The target was the sulfur carrier protein ThiS from Cytophagales.

Target sequence: MTLFVNNEPLEAPQPPTLAATIELLALTPLRGLAVAVNDVVVARPDWPACQLREHDRLTIIRATQGG

Starting binder sequence: SKKEFELDLEGLEFLKDEEIAEKIVEIADKSKSDEERFKEIVKYLKEKGLNYPEEPIKSLVNFLGKFSRKTRKAVIIAIAKMPSGPVKIEIINQ

In silico complex, binder last:
Amino acid sequence: MTLFVNNEPLEAPQPPTLAATIELLALTPLRGLAVAVNDVVVARPDWPACQLREHDRLTIIRATQGG
Amino acid sequence: SKKEFELDLEGLEFLKDEEIAEKIVEIADKSKSDEERFKEIVKYLKEKGLNYPEEPIKSLVNFLGKFSRKTRKAVIIAIAKMPSGPVKIEIINQ
């Protein structure tokens, strides 16, 4: 099952959740992450329950103050 | 493979208005160059009676120009929810 993270293909984790995908990408610390699935922003508490499907598009950015 | 951008979100507070944000995404998707995007966005804001500094707008245009069409909408929505002030944005790649 293939996902797209910022337009780059990624093989989905098992289980195929947004939380598992964030973990697969080793995106710690989670501070400042903003995530959208198919252009719909998903808040951090909802990541574990967010089920992903074939060809889902994930947009992931990190924003930090003082840069 | 990291891409980093700096934005002054205080100068981009107009993005918190959903109508304006949607129009800016539309302009960015239709425009063929950063110069055209900048000119059309400034023109649109002036038509709405908004007078914002041009440097933050130029930075926004440069930032949007780094994304594909599919990504620009989600990025605008995400930054519109951030606090005002200077921010450093990193596009996550594996």

All structures and outcomes described here were computed, not measured in an assay.

Modelling suggested that the binder mutations Ile77→Thr + Glu90→Val + Gln94→Tyr did not affect recognition of the target. Thr77 still rested on the target's Val41, and Val90 kept the backbone hydrogen bond to its Arg62. Tyr94 retained the glutamine's bond to the target's Pro9 backbone, added one to the Glu8 backbone, and lay against Val5, Glu8, Leu10 and Leu25. Elsewhere, binder contacts were both gained and lost. The starting design remained the running best.

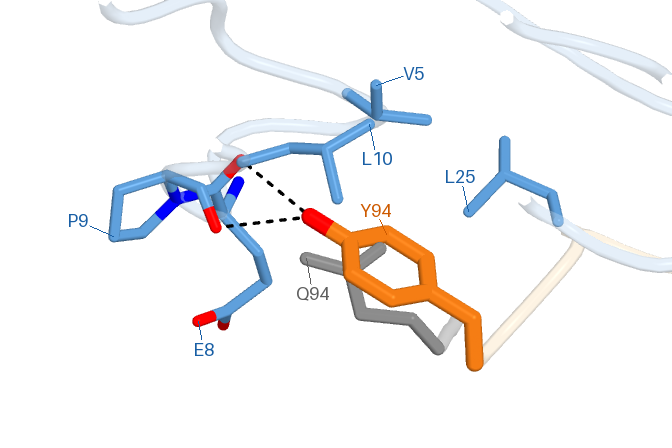
Gln94→Tyr beside target Val5, Glu8, Pro9, Leu10 and Leu25, with the old side chain gray, the new one orange and the target's residues blue. Only one of the repeated predictions is pictured each time, with dashes for its possible hydrogen bonds; the description keeps to bonds found in a majority of the models.

The next design carried Lys70→Arg + Lys73→Glu + Pro86→Gly; predicted binding was preserved. Arg70 kept the lysine's contact with the target's Arg57 and formed a salt bridge with its Asp39, but also held a positive charge close to Arg57, which may have offset the gain. Position 73 only grazed Asp39 with either charge. Gly86, which has the backbone NH that proline lacks, hydrogen-bonded to the backbone of the target's Gly66. None was carried forward.

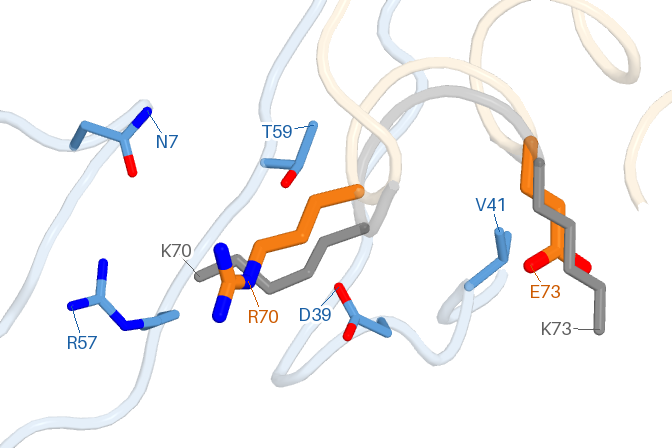
Lys70→Arg + Lys73→Glu near target Asp39, Arg57 and Thr59, with the old binder laid onto the new pose.

For Val87→Leu, the prediction was unaltered binding. Both side chains, in the binder's second strand, lay against the target's Ala63, so the extra carbon found no new partner. Valine stayed.

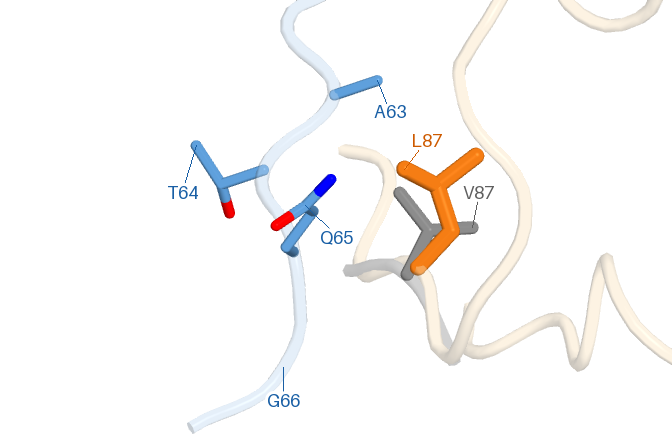
Val87→Leu beside target Ala63, Thr64 and Gln65.

In a word, the predicted effect of Ile92→Thr was neutral. In the loop after that strand, the isoleucine had nestled against the target's Leu27, Leu33, Ile60 and Ile61 and shared a backbone hydrogen bond with Ile60. The smaller, polar threonine lost all of this, keeping only a backbone bond to the target's Asn6. The contacts did not explain why this cost so little. Isoleucine was retained.

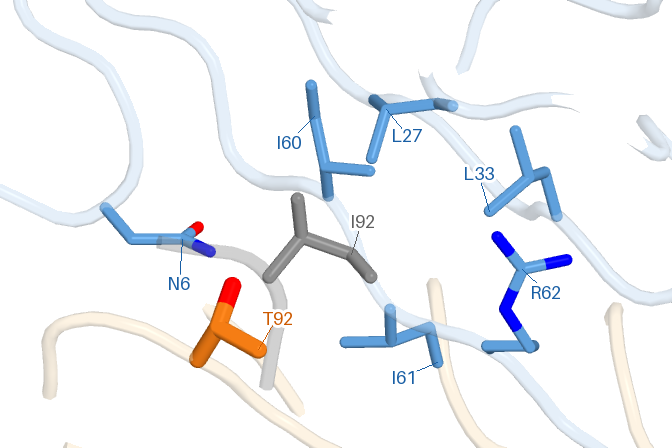
Ile92→Thr among target Asn6, Leu27, Leu33, Ile60 and Ile61.

The model suggested that Pro83→Lys enhanced recognition of the target. This loop position went from brushing the target's Gln65 to hydrogen-bonding with it through the binder's backbone. Nearby, binder Met82 gained contact with the target's Thr64, and Ile89 replaced Val87 against its Ala63, though both shifts had also appeared in neutral designs. Removing proline frees a backbone NH and loosens a loop, which may have mattered more than the added charge. This design became the running best.

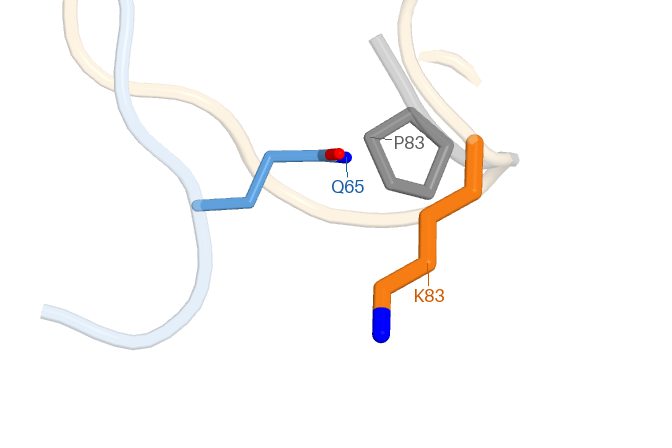
Pro83→Lys beside target Gln65, with the old binder laid onto the new pose.

With Val75→His + Ala78→Leu, both in the binder's fifth helix, predicted binding was enhanced. Ala78 had hardly reached the target, whereas Leu78 spread across its Ala34, Val35, Ala36, Val41, Thr59 and Ile61. Position 75 exchanged Ile61 for Thr59, and binder Lys70 was no longer close to the like charge of the target's Arg57. Covering a largely nonpolar surface with leucine was a plausible source of the gain, although neither mutation was tested alone. Both joined the running best.

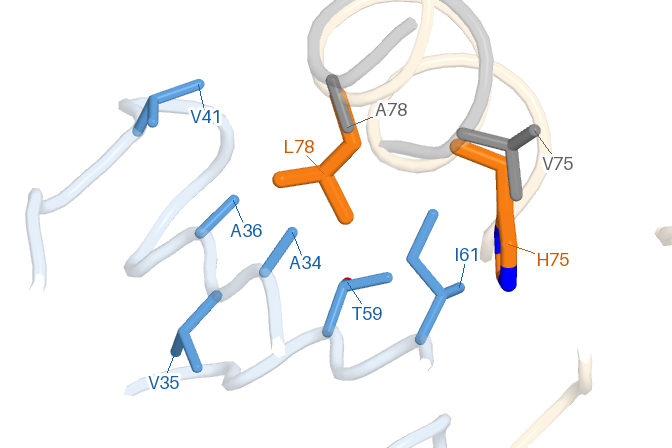
Val75→His + Ala78→Leu against target Ala34, Val35, Ala36, Val41, Thr59 and Ile61, with the old binder laid onto the new pose.

The model returned improved binding as its prediction for a design carrying Asp29→Asn. This mutation removed a negative charge from the binder's second helix, but neither residue made lasting contact with the target, so the interface offered no explanation. Asn29 was carried forward.

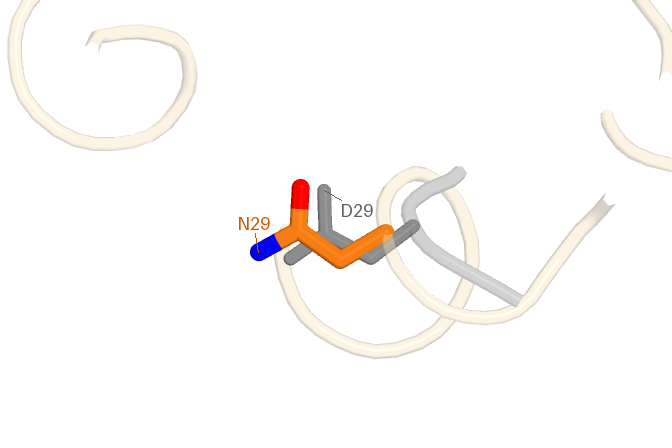
Asp29→Asn, with no target residue close enough to be drawn.

Summed up in a word, Gly49→Asn was predicted to be neutral. This loop position stayed clear of the target with either residue. A hydrogen bond from binder Gln94 to the target's Pro9 backbone reappeared without evident benefit, and the running best was unchanged.

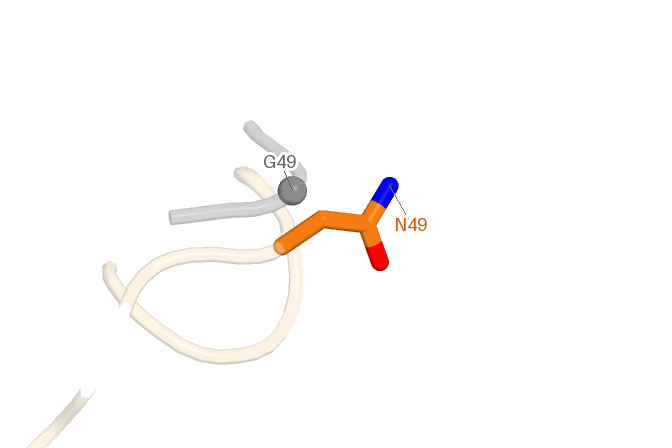
Gly49→Asn, with no target residue close enough to be drawn.

Modelling suggested that Leu78→Glu + Met82→Glu severely hindered recognition of the target. Leu78 had covered the nonpolar patch around the target's Ala34, Val35 and Ala36, while Met82, in the following loop, had leaned on its Ile61 and Ala63. The variant could not be placed reliably on the target, so its contacts were unknown. Burying carboxylates against such a surface would strip them of water without supplying a partner, a likely reason for the loss, though the blame could not be divided. Both mutations were discarded.

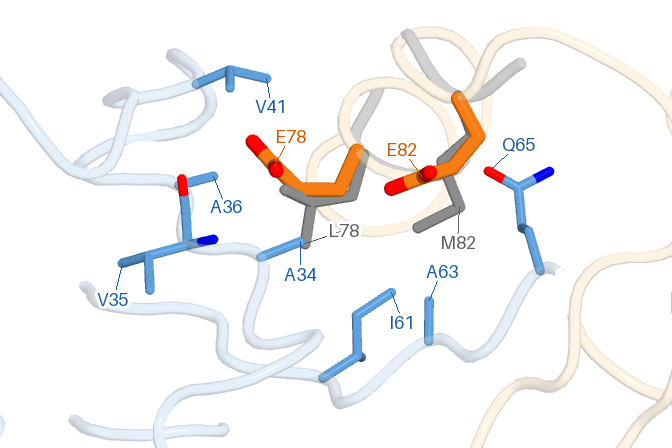
Leu78→Glu + Met82→Glu near target Ala34, Val35, Ala36, Ile61 and Ala63, with the variant laid onto the earlier design's pose.

The next design combined Glu10→Lys + Pro53→Ser + Ile77→Glu + Ile79→Leu; predicted binding was enhanced. Binder positions 10 and 53 made no stable contact with the target. In the fifth helix, Ile77 had pressed on the target's Asp39, whereas Glu77 only skimmed Asp39 and Val41, and Leu79 gave up a faint contact with its Ile61. Binder Thr71 also left the target's Asn7. These thinner contacts did not account for the gain, but all four mutations entered the running best.

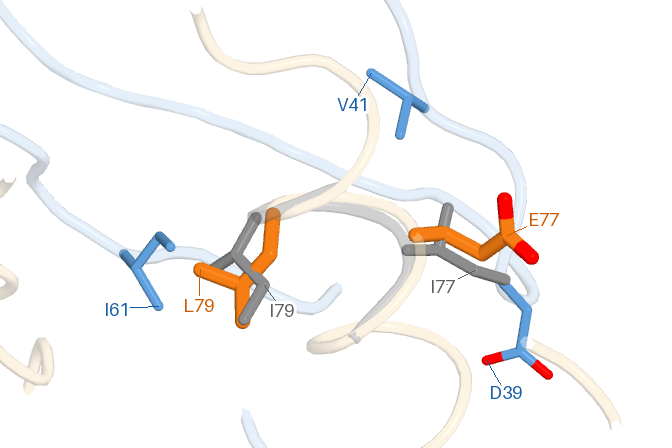
Ile77→Glu + Ile79→Leu near target Asp39, Val41 and Ile61.

For Glu90→Gln, the prediction was greatly impaired binding. Both residues made the same backbone hydrogen bond from the binder's second strand to the target's Arg62. The mutation removed a negative charge near that arginine, but the running best had shown no salt bridge there, so the contacts left the drop unexplained. This design was set aside.

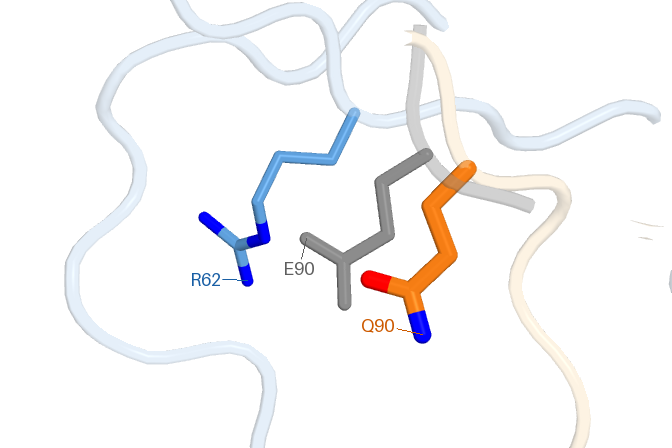
Glu90→Gln beside target Arg62.

The short verdict on Lys70→Leu was a prediction of much worse binding. The backbone hydrogen bond from this binder loop to the target's Arg57 survived, so no lost contact explained the result. A long, positively charged side chain may suit this polar region better than a greasy one, in keeping with the earlier tolerance of arginine. Lysine stayed.

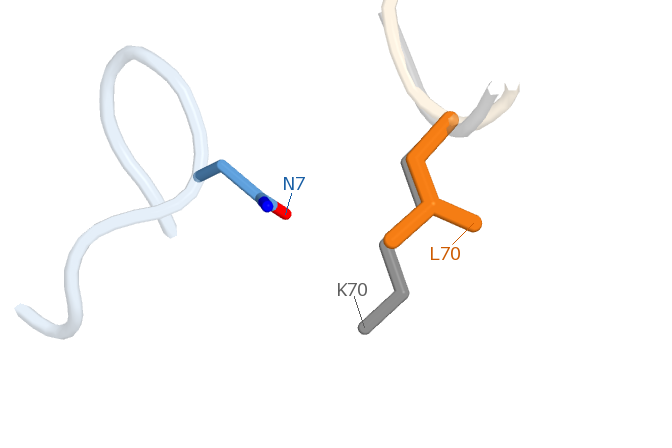
Lys70→Leu near target Asn7.

The model suggested that His75→Gln strongly hindered recognition of the target. The histidine had rested against the target's Thr59, while glutamine found no lasting contact. Both can form hydrogen bonds, so the flat, rigid ring was probably what the flexible amide failed to replace. His75 was kept.

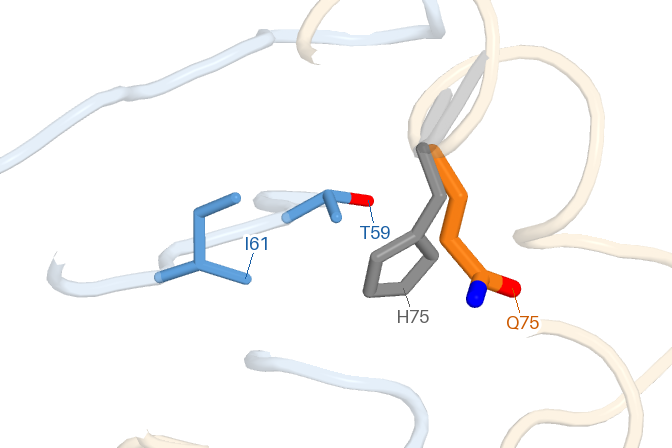
His75→Gln near target Thr59 and Ile61.

With Ile24→Leu + His75→Leu, predicted binding was sharply diminished. Position 24, in the binder's second helix, lay away from the target. Leu75 met the target's Ile61 instead of Thr59, as the original valine had. Binder Leu78 lost the target's Ala36 and Thr59, and Lys70 lost its bond to Arg57, although binder Ile92 regained its backbone bond to the target's Ile60. Histidine may therefore have helped to seat the helix, though an effect of Leu24 could not be excluded. Neither mutation was kept.

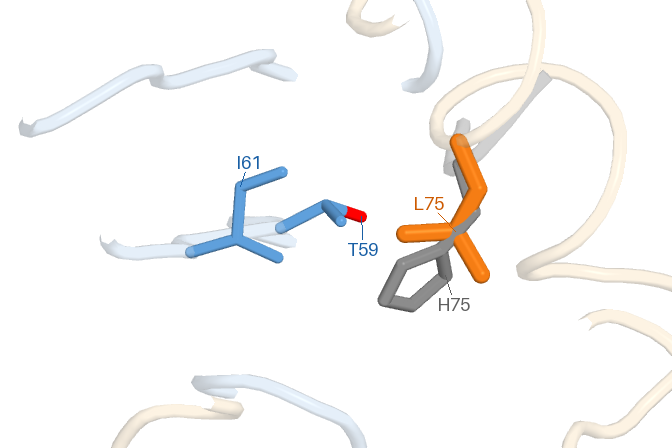
His75→Leu near target Thr59 and Ile61.

For Ala80→Lys + Ser84→Pro + Glu90→Gln, the prediction was improved binding. Position 80, in the fifth helix, made no stable contact, loop position 84 still only brushed the target's Gln65, and Gln90 kept the backbone bond to its Arg62. Proline might have stiffened the loop, but the contacts revealed no cause. Since Glu90→Gln alone had fared so poorly, its effect apparently depended on the surrounding sequence. This design became the running best.

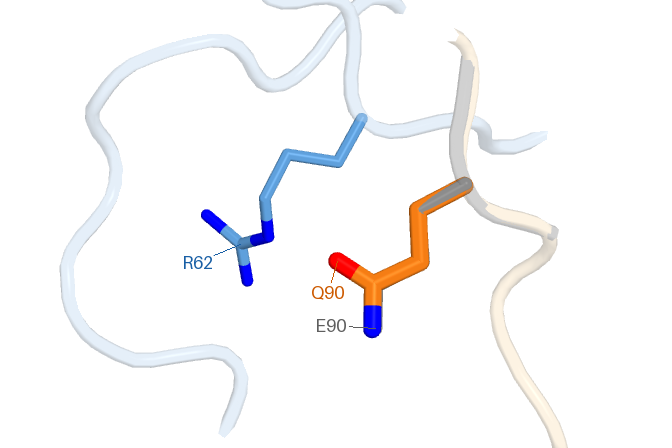
Glu90→Gln next to target Arg62.

In a word, Gly49→Asn + Ser53→Pro + Gln90→Glu was predicted to be neutral. Binder loop positions 49 and 53 remained out of contact. The restored Glu90 added a salt bridge to the target's Arg62 alongside the backbone bond, yet the design as a whole gained nothing, perhaps because water competes well for such charges. The running best stood.

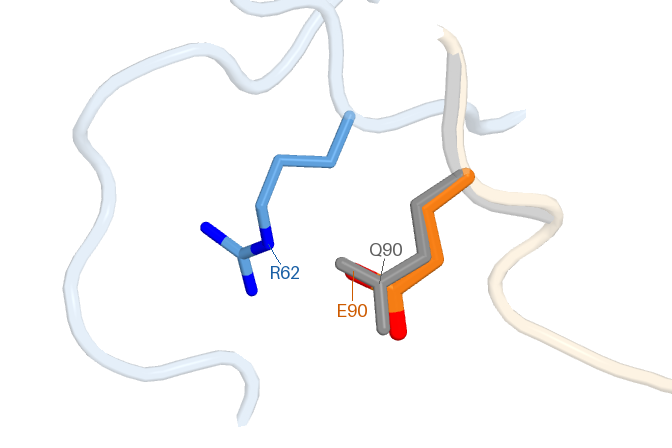
Gln90→Glu beside target Arg62.

Modelling suggested that Pro84→Asp did not affect recognition of the target. Both residues merely grazed the target's Gln65. This tolerance of a flexible, charged residue argued against proline's stiffness as the source of the earlier gain. Pro84 stayed.

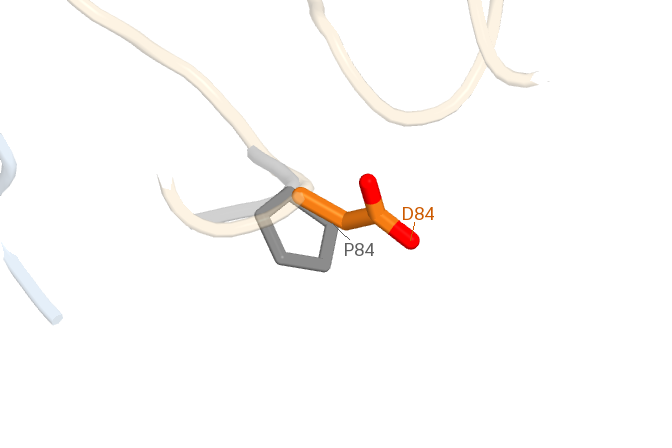
Pro84→Asp, with no target residue close enough to be drawn.

Another design carried Leu9→Asn + Pro84→His + Ile92→Val + Asn93→Phe; predicted binding was greatly diminished. Asn9, in the binder's first helix, lost the leucine's faint contact with the target's Gln65, which His84 still brushed. Val92 kept the backbone bond to the target's Asn6 and contact with Leu27 and Ile60, but no longer reached Leu33 or Ile61. Phe93 settled against Asn6, which the asparagine had only skimmed. Threonine at 92 had earlier shed more contacts without penalty, so valine was not an obvious culprit. Replacing a helix leucine with asparagine might have unsettled the binder's fold, but no mutation was isolated, and all were discarded.

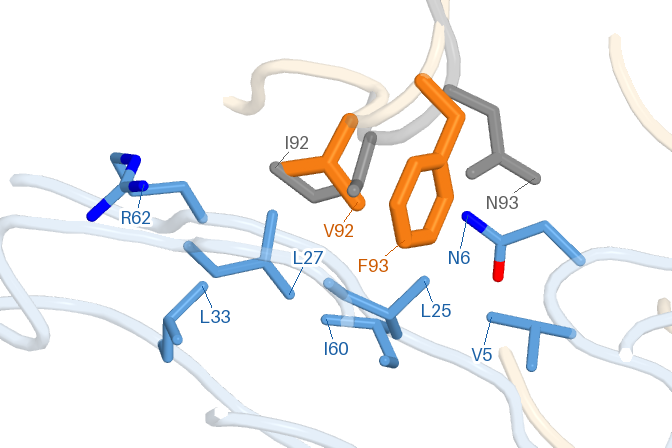
Ile92→Val + Asn93→Phe among target Val5, Asn6, Leu27, Leu33 and Ile60.

The best design overall carried Glu10→Lys + Asp29→Asn + Pro53→Ser + Val75→His + Ile77→Glu + Ala78→Leu + Ile79→Leu + Ala80→Lys + Pro83→Lys + Ser84→Pro + Glu90→Gln. Its predicted binding was far better than that of the starting design, and its interface was modelled with confidence.

Final binder sequence: SKKEFELDLKGLEFLKDEEIAEKIVEIANKSKSDEERFKEIVKYLKEKGLNYSEEPIKSLVNFLGKFSRKTRKAHIELLKKMKPGPVKIQIINQ

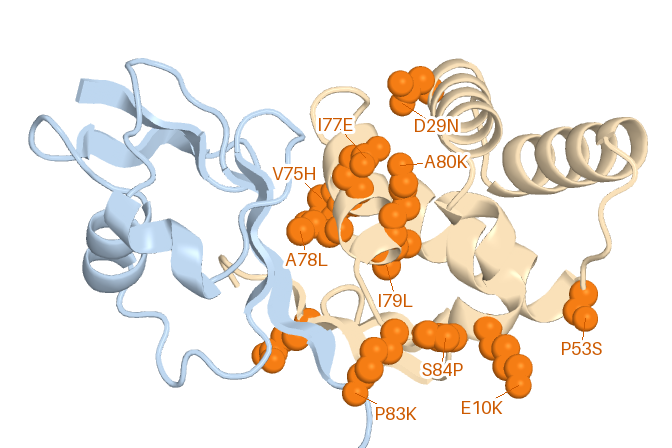
The whole final complex, with the target pale blue, the binder pale orange and the side chains that differ from the start shown as orange spheres.

The predictions favored a binder that laid a helix over the target's nonpolar strand surface and ran a strand alongside its Arg62 to Thr64. On the helix, they favored a sizeable hydrophobic side chain such as leucine at 78, covering the target's Ala34, Val35, Ala36, Val41, Thr59 and Ile61, and histidine at 75, against Thr59. In the flanking binder loops, they favored a long, positive residue at 70, methionine at 82 against the target's Ala63, and lysine rather than proline at 83, where the backbone bonded to the target's Gln65.

Along the binder's strand, positions 88 and 90 made backbone bonds to the target's Thr64 and Arg62, while nonpolar Val87 and Ile89 covered its Ala63 and Ile61. Either glutamate or glutamine could serve at 90, depending on the rest of the sequence. Binder Ile92 bonded through its backbone to the target's Asn6 and lay against Leu27, Leu33, Ile60 and Ile61, though threonine was tolerated early on.

The predictions disfavored glutamates at binder positions 78 and 82 together, leucine at 70, and replacing His75 with glutamine or, less certainly, leucine. Designs that added a salt bridge to the target's Asp39 or Arg62, or a tyrosine at the binder's C-terminus, brought no predicted gain.